# Design review of a minibinder against a DUF3052 family protein

A phenylalanine on an accessible β-strand is the landmark of this site, which belongs to a DUF3052 family protein from Alphaproteobacteria. The binder is a 67-residue miniprotein. Every structure and outcome here comes from computational prediction, not from an assay.

Target sequence: MTGPVDVVHLFALAAADLDPALAFLRRRIAQDGMIWVSWPKKSAKVPTDLTEDVIRASALRNNLVDVKVCSVDEIWSGLKLVVPKALRTG

Starting binder sequence: SIEPPEEFERFRAELLKAYDEGDGAEIERLLDAKKILPVAPRGFPGSFPDFLLKMLEAIIRVLEESQ

In silico complex, binder last:
């Protein structure tokens, strides 16, 4: 796939991997695109150091803002990230 | 007569059909056509037969939330 992507769905487990992933993916999305980050719910019993607050902080460091949270399924929570309107070009 | 808009539901059906047929190339084609990029977790120890389906269903779910 070449050119900007409209939707990224990043499945993430570790905070240490999140910043580099968002830095790279921020450059791949269209200005009106989105990155959904999914991470395990506590009830899923999958080891993770990710929380909504950790993801929000990582997003802000990478010029992304969260606009929606939802349950994806019995395993995954999801946080929708977009490019802040003030930073969009074009 | 009234027909509901079905583009999303057709995409969903085509994606799940490609999964059921084991057609990885068609899965990639469908996702690429919509400019959707899934990124799998590093080191996730999912059950092999179910993991791809769970990922695809999760992708469908977030697209639904984005409508």
């Amino acid at each position: 796939m070449t050119g900007p992507v409209d939707v990224v769905h990043l499945f993430a487990l570790a905070a240490a991997d999140l910043d580099p992933a968002l830095a790279f993916l921020r450059r791949r999305i269209a200005q009106d695109g989105m990155i959904w980050v999914s991470w395990p719910k506590k009830s899923a019993k999958v080891p993770t150091d990710l929380t909504e607050d950790v993801i929000r902080a990582s997003a802000l460091r990478n010029n992304l803002v969260d606009v929606k949270v939802c349950s994806v399924d019995e395993i995954w929570s999801g946080l929708k990230l977009v490019v802040p309107k003030a930073l969009r070009t074009g | 007569s009234i027909e509901p808009p079905e583009e999303f539901e057709r995409f969903r059906a085509e994606l799940l059909k490609a999964y059921d047929e084991g057609d990885g190339a068609e899965i990639e084609r469908l996702l690429d056509a919509k400019k959707i990029l899934p990124v799998a977790p590093r080191g996730f120890p999912g059950s092999f037969p179910d993991f791809l389906l769970k990922m695809l269903e999760a992708i469908i779910r977030v697209l639904e939330e984005s409508q």

That phenylalanine is target F11. In the starting model, binder residues 35 to 39 run alongside target D6 to F11, joined by backbone hydrogen bonds. The following binder loop reaches target L13 and D17, while the binder's third helix lies across target H9, F11, W36 and V72. All mutations are in the binder, and each variant is made from the best design so far, initially the starting sequence.

1. A40S, P41L and V62S change two loop residues and one in the third helix. A40 grazes target F11, P41 rests against target F11 and L13, and V62 meets target H9 and W36. With these mutations, predicted binding gets much worse. No reliable pose emerges, and the loss cannot be assigned to any one of the three.

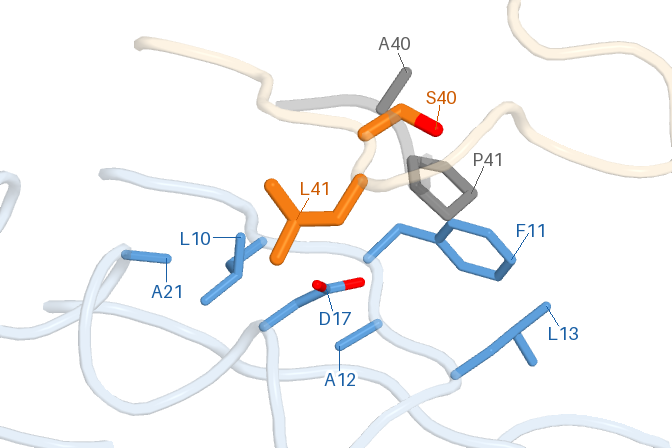
P41L and A40S are shown near target F11, L13 and D17, with old side chains in gray, new ones in orange and target residues in blue. Throughout, dashed lines are the polar contacts of just the one model drawn; a bond that most other predictions lack is treated as absent in the text.

2. K35M alters the loop residue just before the binder's strand, which touches target V5 and D6 and forms backbone hydrogen bonds with target D6 and V7. Once it is made, the binder is expected to grip far more loosely than the best design so far. Its placement becomes uncertain. Losing a positive charge beside the target's acidic D6 may contribute.

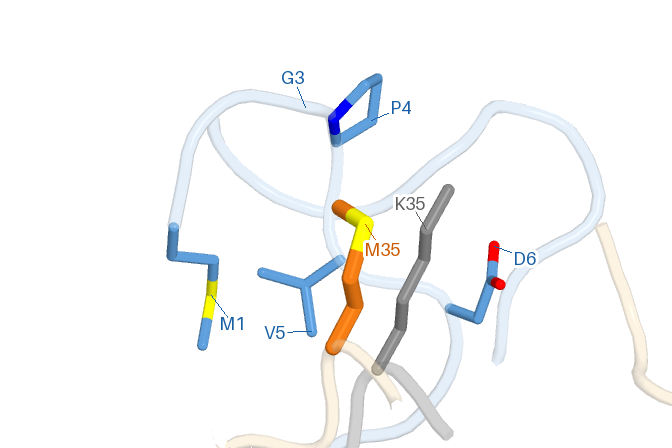
K35M is shown beside target P4, V5 and D6.

3. I59R replaces a third-helix isoleucine that lies against target H9. Under this variant, interaction is predicted to be strongly disfavored. The complex has no dependable arrangement, plausibly because a long, charged side chain fits poorly where the helix closes onto the target strand.

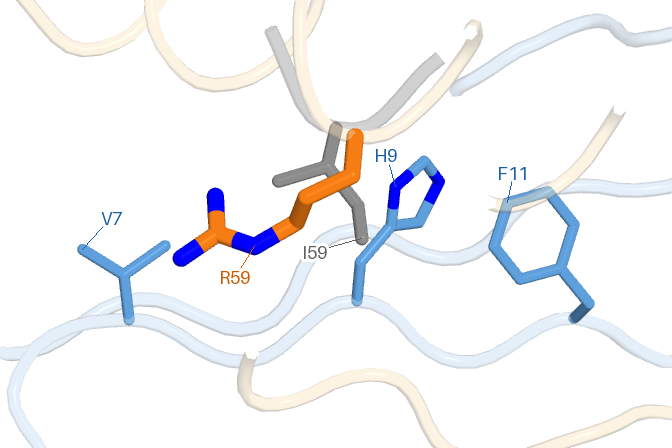
I59R is shown with target V7, H9 and F11.

4. K35F puts an aromatic ring in place of the lysine beside target V5 and D6. In the model, it appears to leave the binder much worse at binding. No clear pose results. Together with K35M, this suggests that the entrance to the strand is unsuited to large hydrophobic groups.

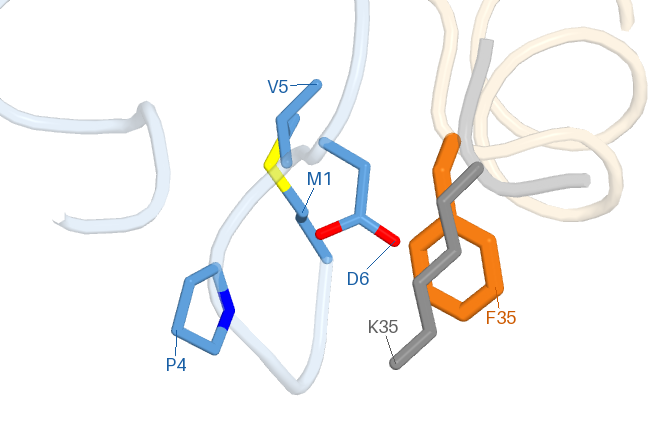
K35F is shown near target M1, V5 and D6.

5. L63K changes a third-helix leucine in contact with target V7. In the modelled complex, this variant binds far less favorably than the best design so far. It cannot be placed with confidence. A likely cost is that valine offers nothing to compensate a lysine charge drawn out of water.

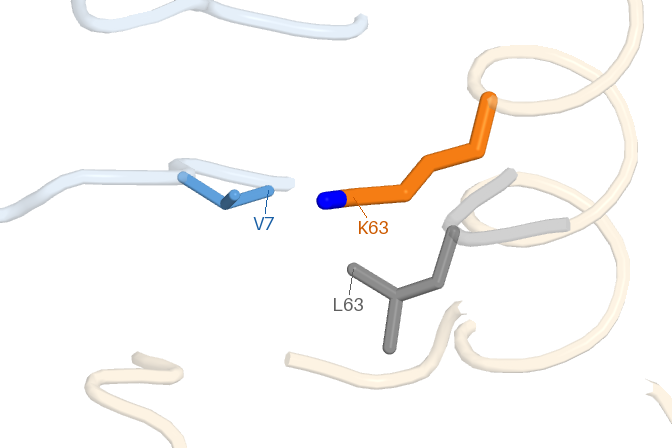
The L63K variant is laid onto the earlier design's pose beside target V7.

6. I36N changes a binder strand residue that also leans on target V7. The prediction is a much poorer binder than the best design so far, with no settled pose. Isoleucine suits both strand geometry and nonpolar packing, and asparagine probably weakens both.

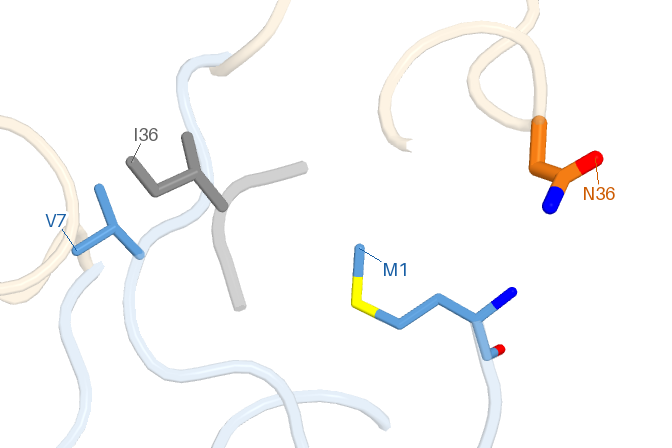
The I36N variant is overlaid on the earlier design's pose near target M1 and V7.

7. L37Y, P41N and E65W span the strand, loop and third helix. L37 touches target V5 and V8, P41 touches target F11 and L13, and E65 lies against target W36 and C70 while forming a salt bridge with target K68. Predicted binding gets much worse. Without a trustworthy pose, the effects of added bulk, lost loop rigidity and lost charge cannot be separated.

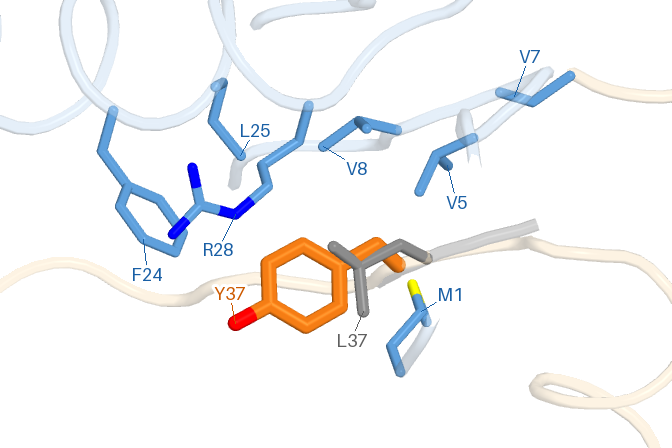
L37Y is shown among target V5, V8, L25 and R28.

8. V62W enlarges the valine that sits against target H9 and W36. Once it is made, the binder is expected to hold the target far more loosely. No convincing complex forms in the model, probably because an indole ring needs more room than exists between the binder helix and the target sheet.

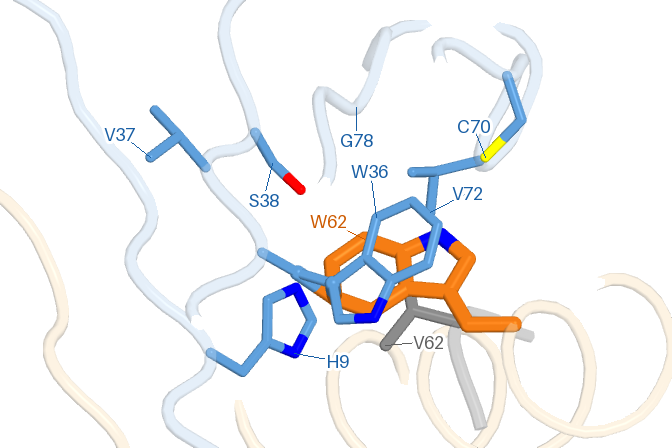
V62W is shown with target H9, W36, C70 and V72.

9. I59N places a small amide at the helix position facing target H9. Under this variant, the computed interaction is heavily disfavored, and the pose is unresolved. Since arginine and asparagine both fare badly, loss of hydrophobic packing is a likelier shared cause than size alone.

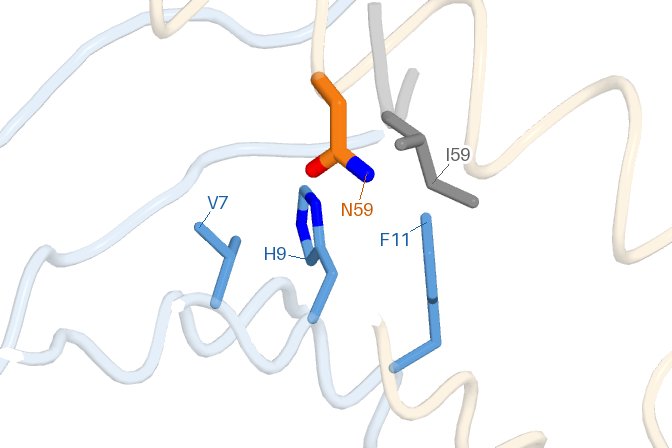
I59N is shown near target V7, H9 and F11.

10. L37Y, A40L and E65M replace the leucine on target V5 and V8, the alanine skimming target F11, and the glutamate paired with target K68. In the model, they appear to leave the binder far worse at binding. Y37 additionally reaches target M1 and L25, and L40 settles against target F11. However, M65 keeps only target C70, binder K35 loses its backbone bond to target D6, and binder I36 leaves target V7. The extra nonpolar contact seems not to repay the lost salt bridge and frayed strand pairing.

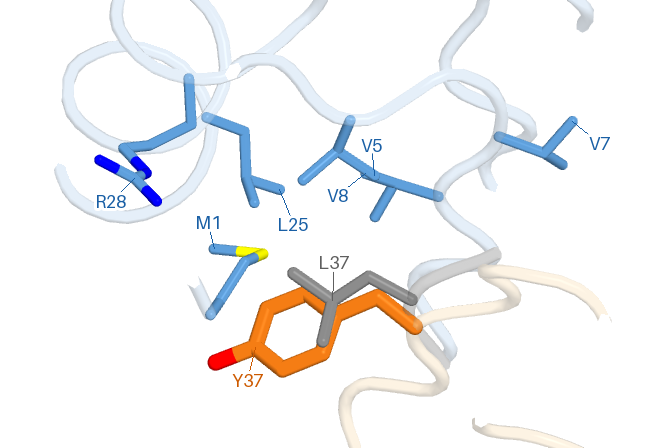
L37Y is shown with target M1, V5, V8 and L25.

11. P41L, E65F and S66W change the proline on target F11 and L13, the glutamate at target K68, and a third-helix serine that touches target M34 and hydrogen-bonds to target W36. In the modelled complex, this variant binds much less favorably. L41 shifts toward target L10, A12, D17 and A21 and gains a backbone bond with target F11. F65 merely rests against target K68, and W66 turns to target V7. Lost polar anchors at the helix end may contribute, though no mutation is isolated.

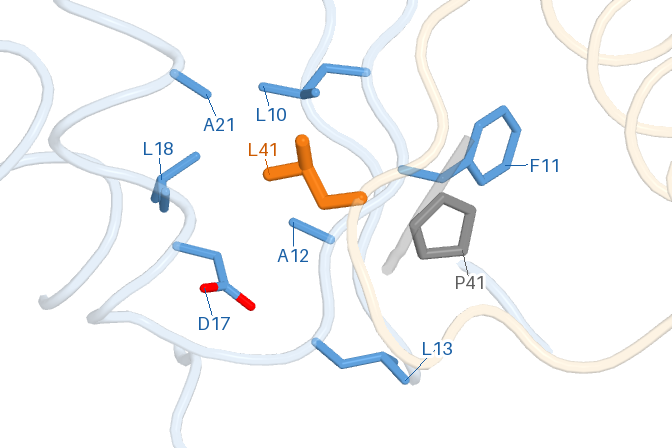
P41L is shown among target L10, F11, A12, D17 and A21.

12. P38Y, V39T and R61Q alter two strand positions and the third helix. P38 only brushes target H9, V39 contacts target L10, and R61 lies on target V72 while hydrogen-bonding to the backbone of target S71. The result is predicted to be a far poorer binder. Y38 now sits against target H9, but T39 loses target L10 and Q61 loses the hydrogen bond. Either loss could matter, as could removing the proline.

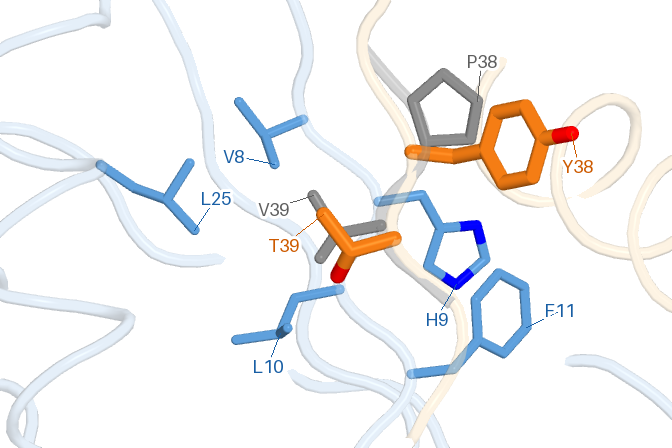
V39T and P38Y are shown along target H9, L10 and F11.

13. V39T alone swaps a methyl group for a hydroxyl in the valine touching target L10. Predicted binding gets much worse. The backbone bonds to target H9 and F11 survive, but the L10 contact disappears, and binder F44 leaves target L13. Because threonine has nearly the shape of valine, this position appears to need a nonpolar surface. This mutation could be enough to account for the previous outcome.

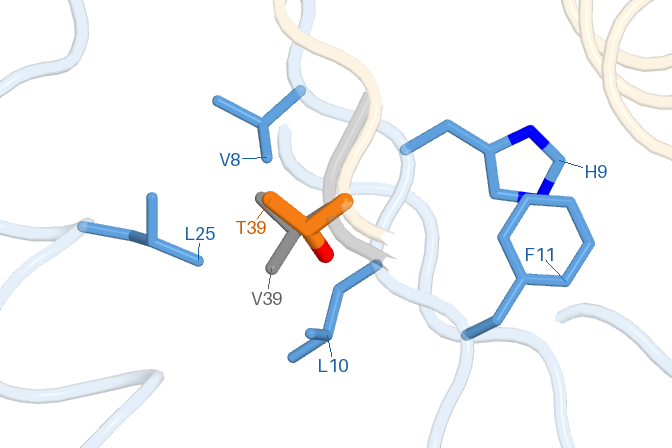
V39T is shown with target V8, L10 and L25.

14. L37M, P38N and V39N rewrite the strand where it touches target V5, V8, H9 and L10. Once they are made, the expected grip is far looser. M37 preserves the leucine's contacts and N38 stays marginal, while N39 loses both target L10 and the backbone bond to target F11. Binder I59 also leaves target H9. This fits a penalty for polarity at position 39, although the other mutations may contribute.

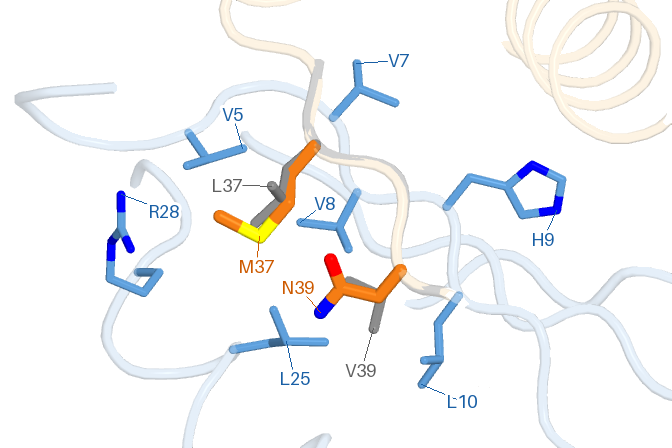
L37M and V39N are shown beside target V5, V8, H9 and L10.

15. P41R replaces only the loop proline that rests on target F11 and L13. Under this variant, interaction is predicted to be disfavored, though less severely than in the preceding variants. R41 reaches target A21 and makes a backbone bond with target F11, which binder F44 now also touches. These gains apparently fall short of replacing the proline's fit and rigidity.

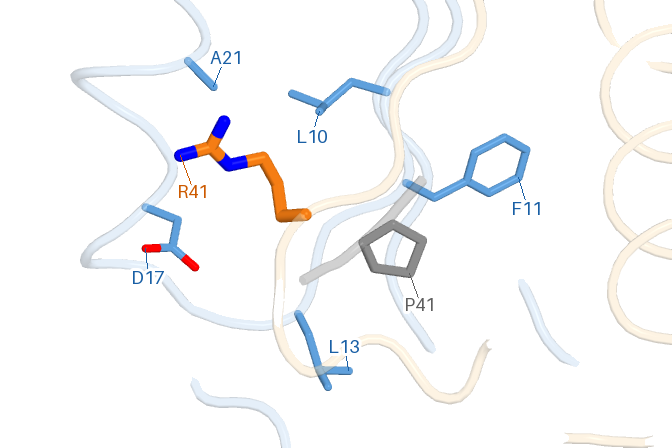
P41R is shown near target F11, L13, D17 and A21.

16. P41Y, V62M and E65F enlarge the residues facing target F11 and L13, target H9 and W36, and target K68, respectively. In the model, they appear to leave the binder much worse at binding. No reliable pose is available to explain why, but crowding and removal of the salt bridge are both plausible.

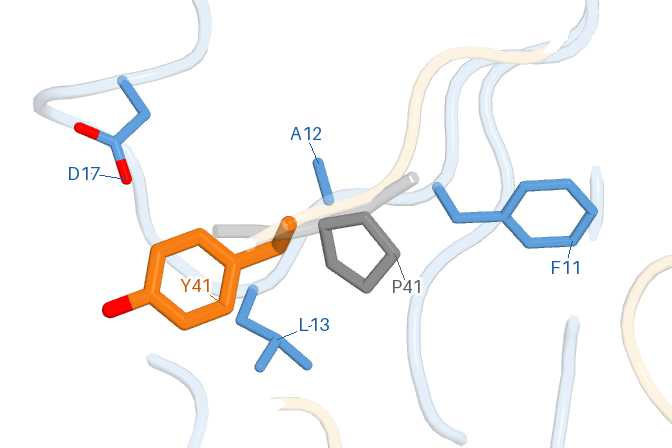
P41Y is shown with target F11, A12, L13 and D17.

17. E3M changes a glutamate near the binder's N terminus that has no persistent target contact. In the modelled complex, this variant binds more favorably than the starting sequence and becomes the best design so far, so E3M is carried forward. M3 makes no lasting contact either, but neighboring binder I2 now touches target M34. The benefit may be indirect, through a repositioned tail, and the contacts explain little beyond that.

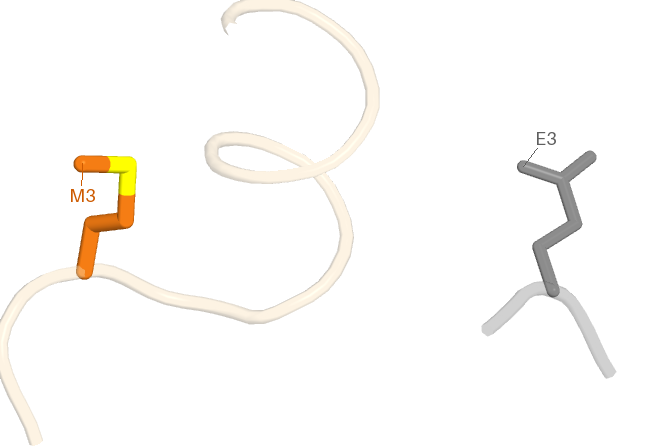
E3M is shown with the old binder laid onto the new pose and no target residue close enough to draw.

18. R12K, K35G and R61K are added to the E3M design. R12, in the first helix, makes no regular target contact. K35 touches target D6 and pairs with the target backbone, and R61 contacts target S71 and V72. The result is predicted to be a better binder, and all three mutations are kept. G35 retains the backbone bonds to target D6 and V7, while K61 keeps target V72 but gives up the S71 bond. Binder D32 gains a hydrogen bond to the backbone of target M1, V39 reaches target L25, and binder F51 meets target F11. Binder I2, F44 and K54 lose their contacts with target M34, L13 and E74, respectively. Glycine may let the loop bend so that the strand seats better, consistent with the poor showing of methionine and phenylalanine there, but its contribution is not isolated.

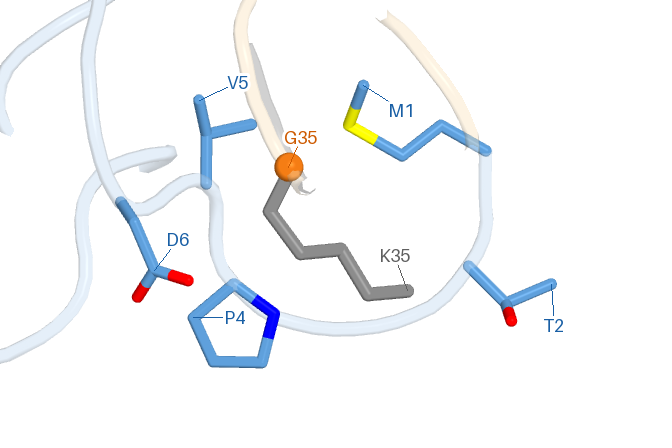
K35G is shown beside target M1, P4, V5 and D6.

19. D32N, M55N and K61R change the second-helix aspartate bonded to target M1, a third-helix methionine against target F11 and W76, and the lysine on target V72. Predicted binding stays about where it was, and these mutations are not carried forward. N32 still touches target M1 but loses the hydrogen bond. N55 keeps target F11 and hydrogen-bonds to target W76, and R61 stays on target V72 without regaining the S71 bond. Binder E57 also comes near the like-charged target D73. Small gains and losses may cancel.

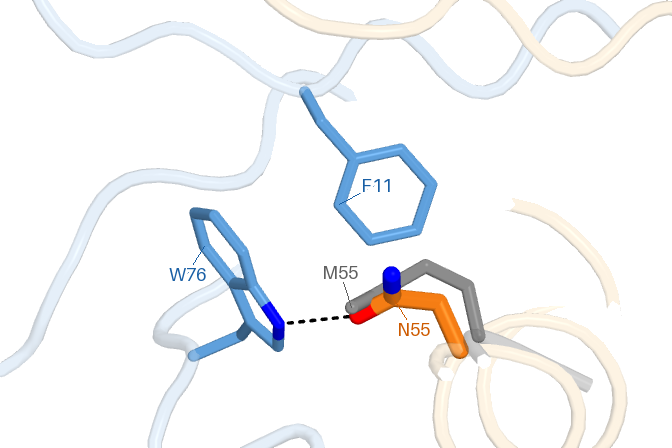
M55N is shown with target F11 and W76.

The best design overall is variant 18, which carries E3M, R12K, K35G and R61K. It is predicted to bind far better than the start, and its interface is modelled with confidence.

Final binder sequence: SIMPPEEFERFKAELLKAYDEGDGAEIERLLDAKGILPVAPRGFPGSFPDFLLKMLEAIIKVLEESQ

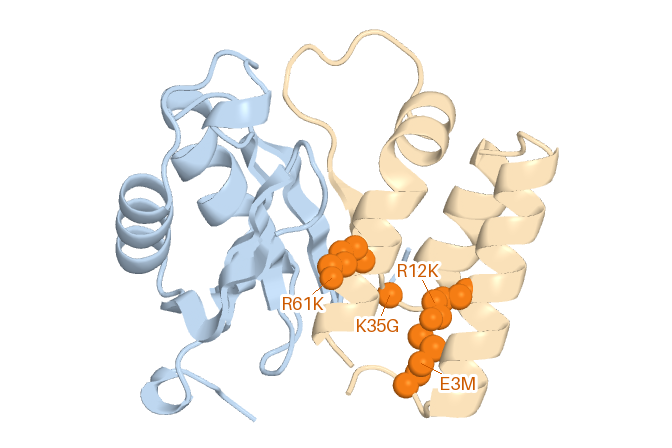
The whole final complex is shown with the target in pale blue, the binder in pale orange and the side chains that differ from the start as orange spheres.

For this target, the predictions favor a binder strand that pairs with the backbone of target D6 to F11 and carries compact nonpolar side chains: I36 against target V7, L37 against target V5, and V39 against target L10 and L25. Single mutations support this at positions 36 and 39, where even threonine in place of valine is costly. The best design enters the strand through glycine at 35 and follows it with proline at 41, against target F11 and L13.

On the third helix, the predictions favor moderately sized aliphatic residues at 59, 62 and 63, with binder F51, M55, A58 and I59 gathered around target F11. Binder E65 and S66 supply polar anchors to target K68 and W36 and seem worth keeping, although they are changed only in combinations. Binder positions 32, 55 and 61 appear more tolerant. The changes to avoid are polar or charged residues at 36, 39, 59 and 63, large hydrophobic residues at 35, and tryptophan at 62. Larger side chains that add contacts bring no predicted advantage in the variants where strand pairing or the polar anchors suffer.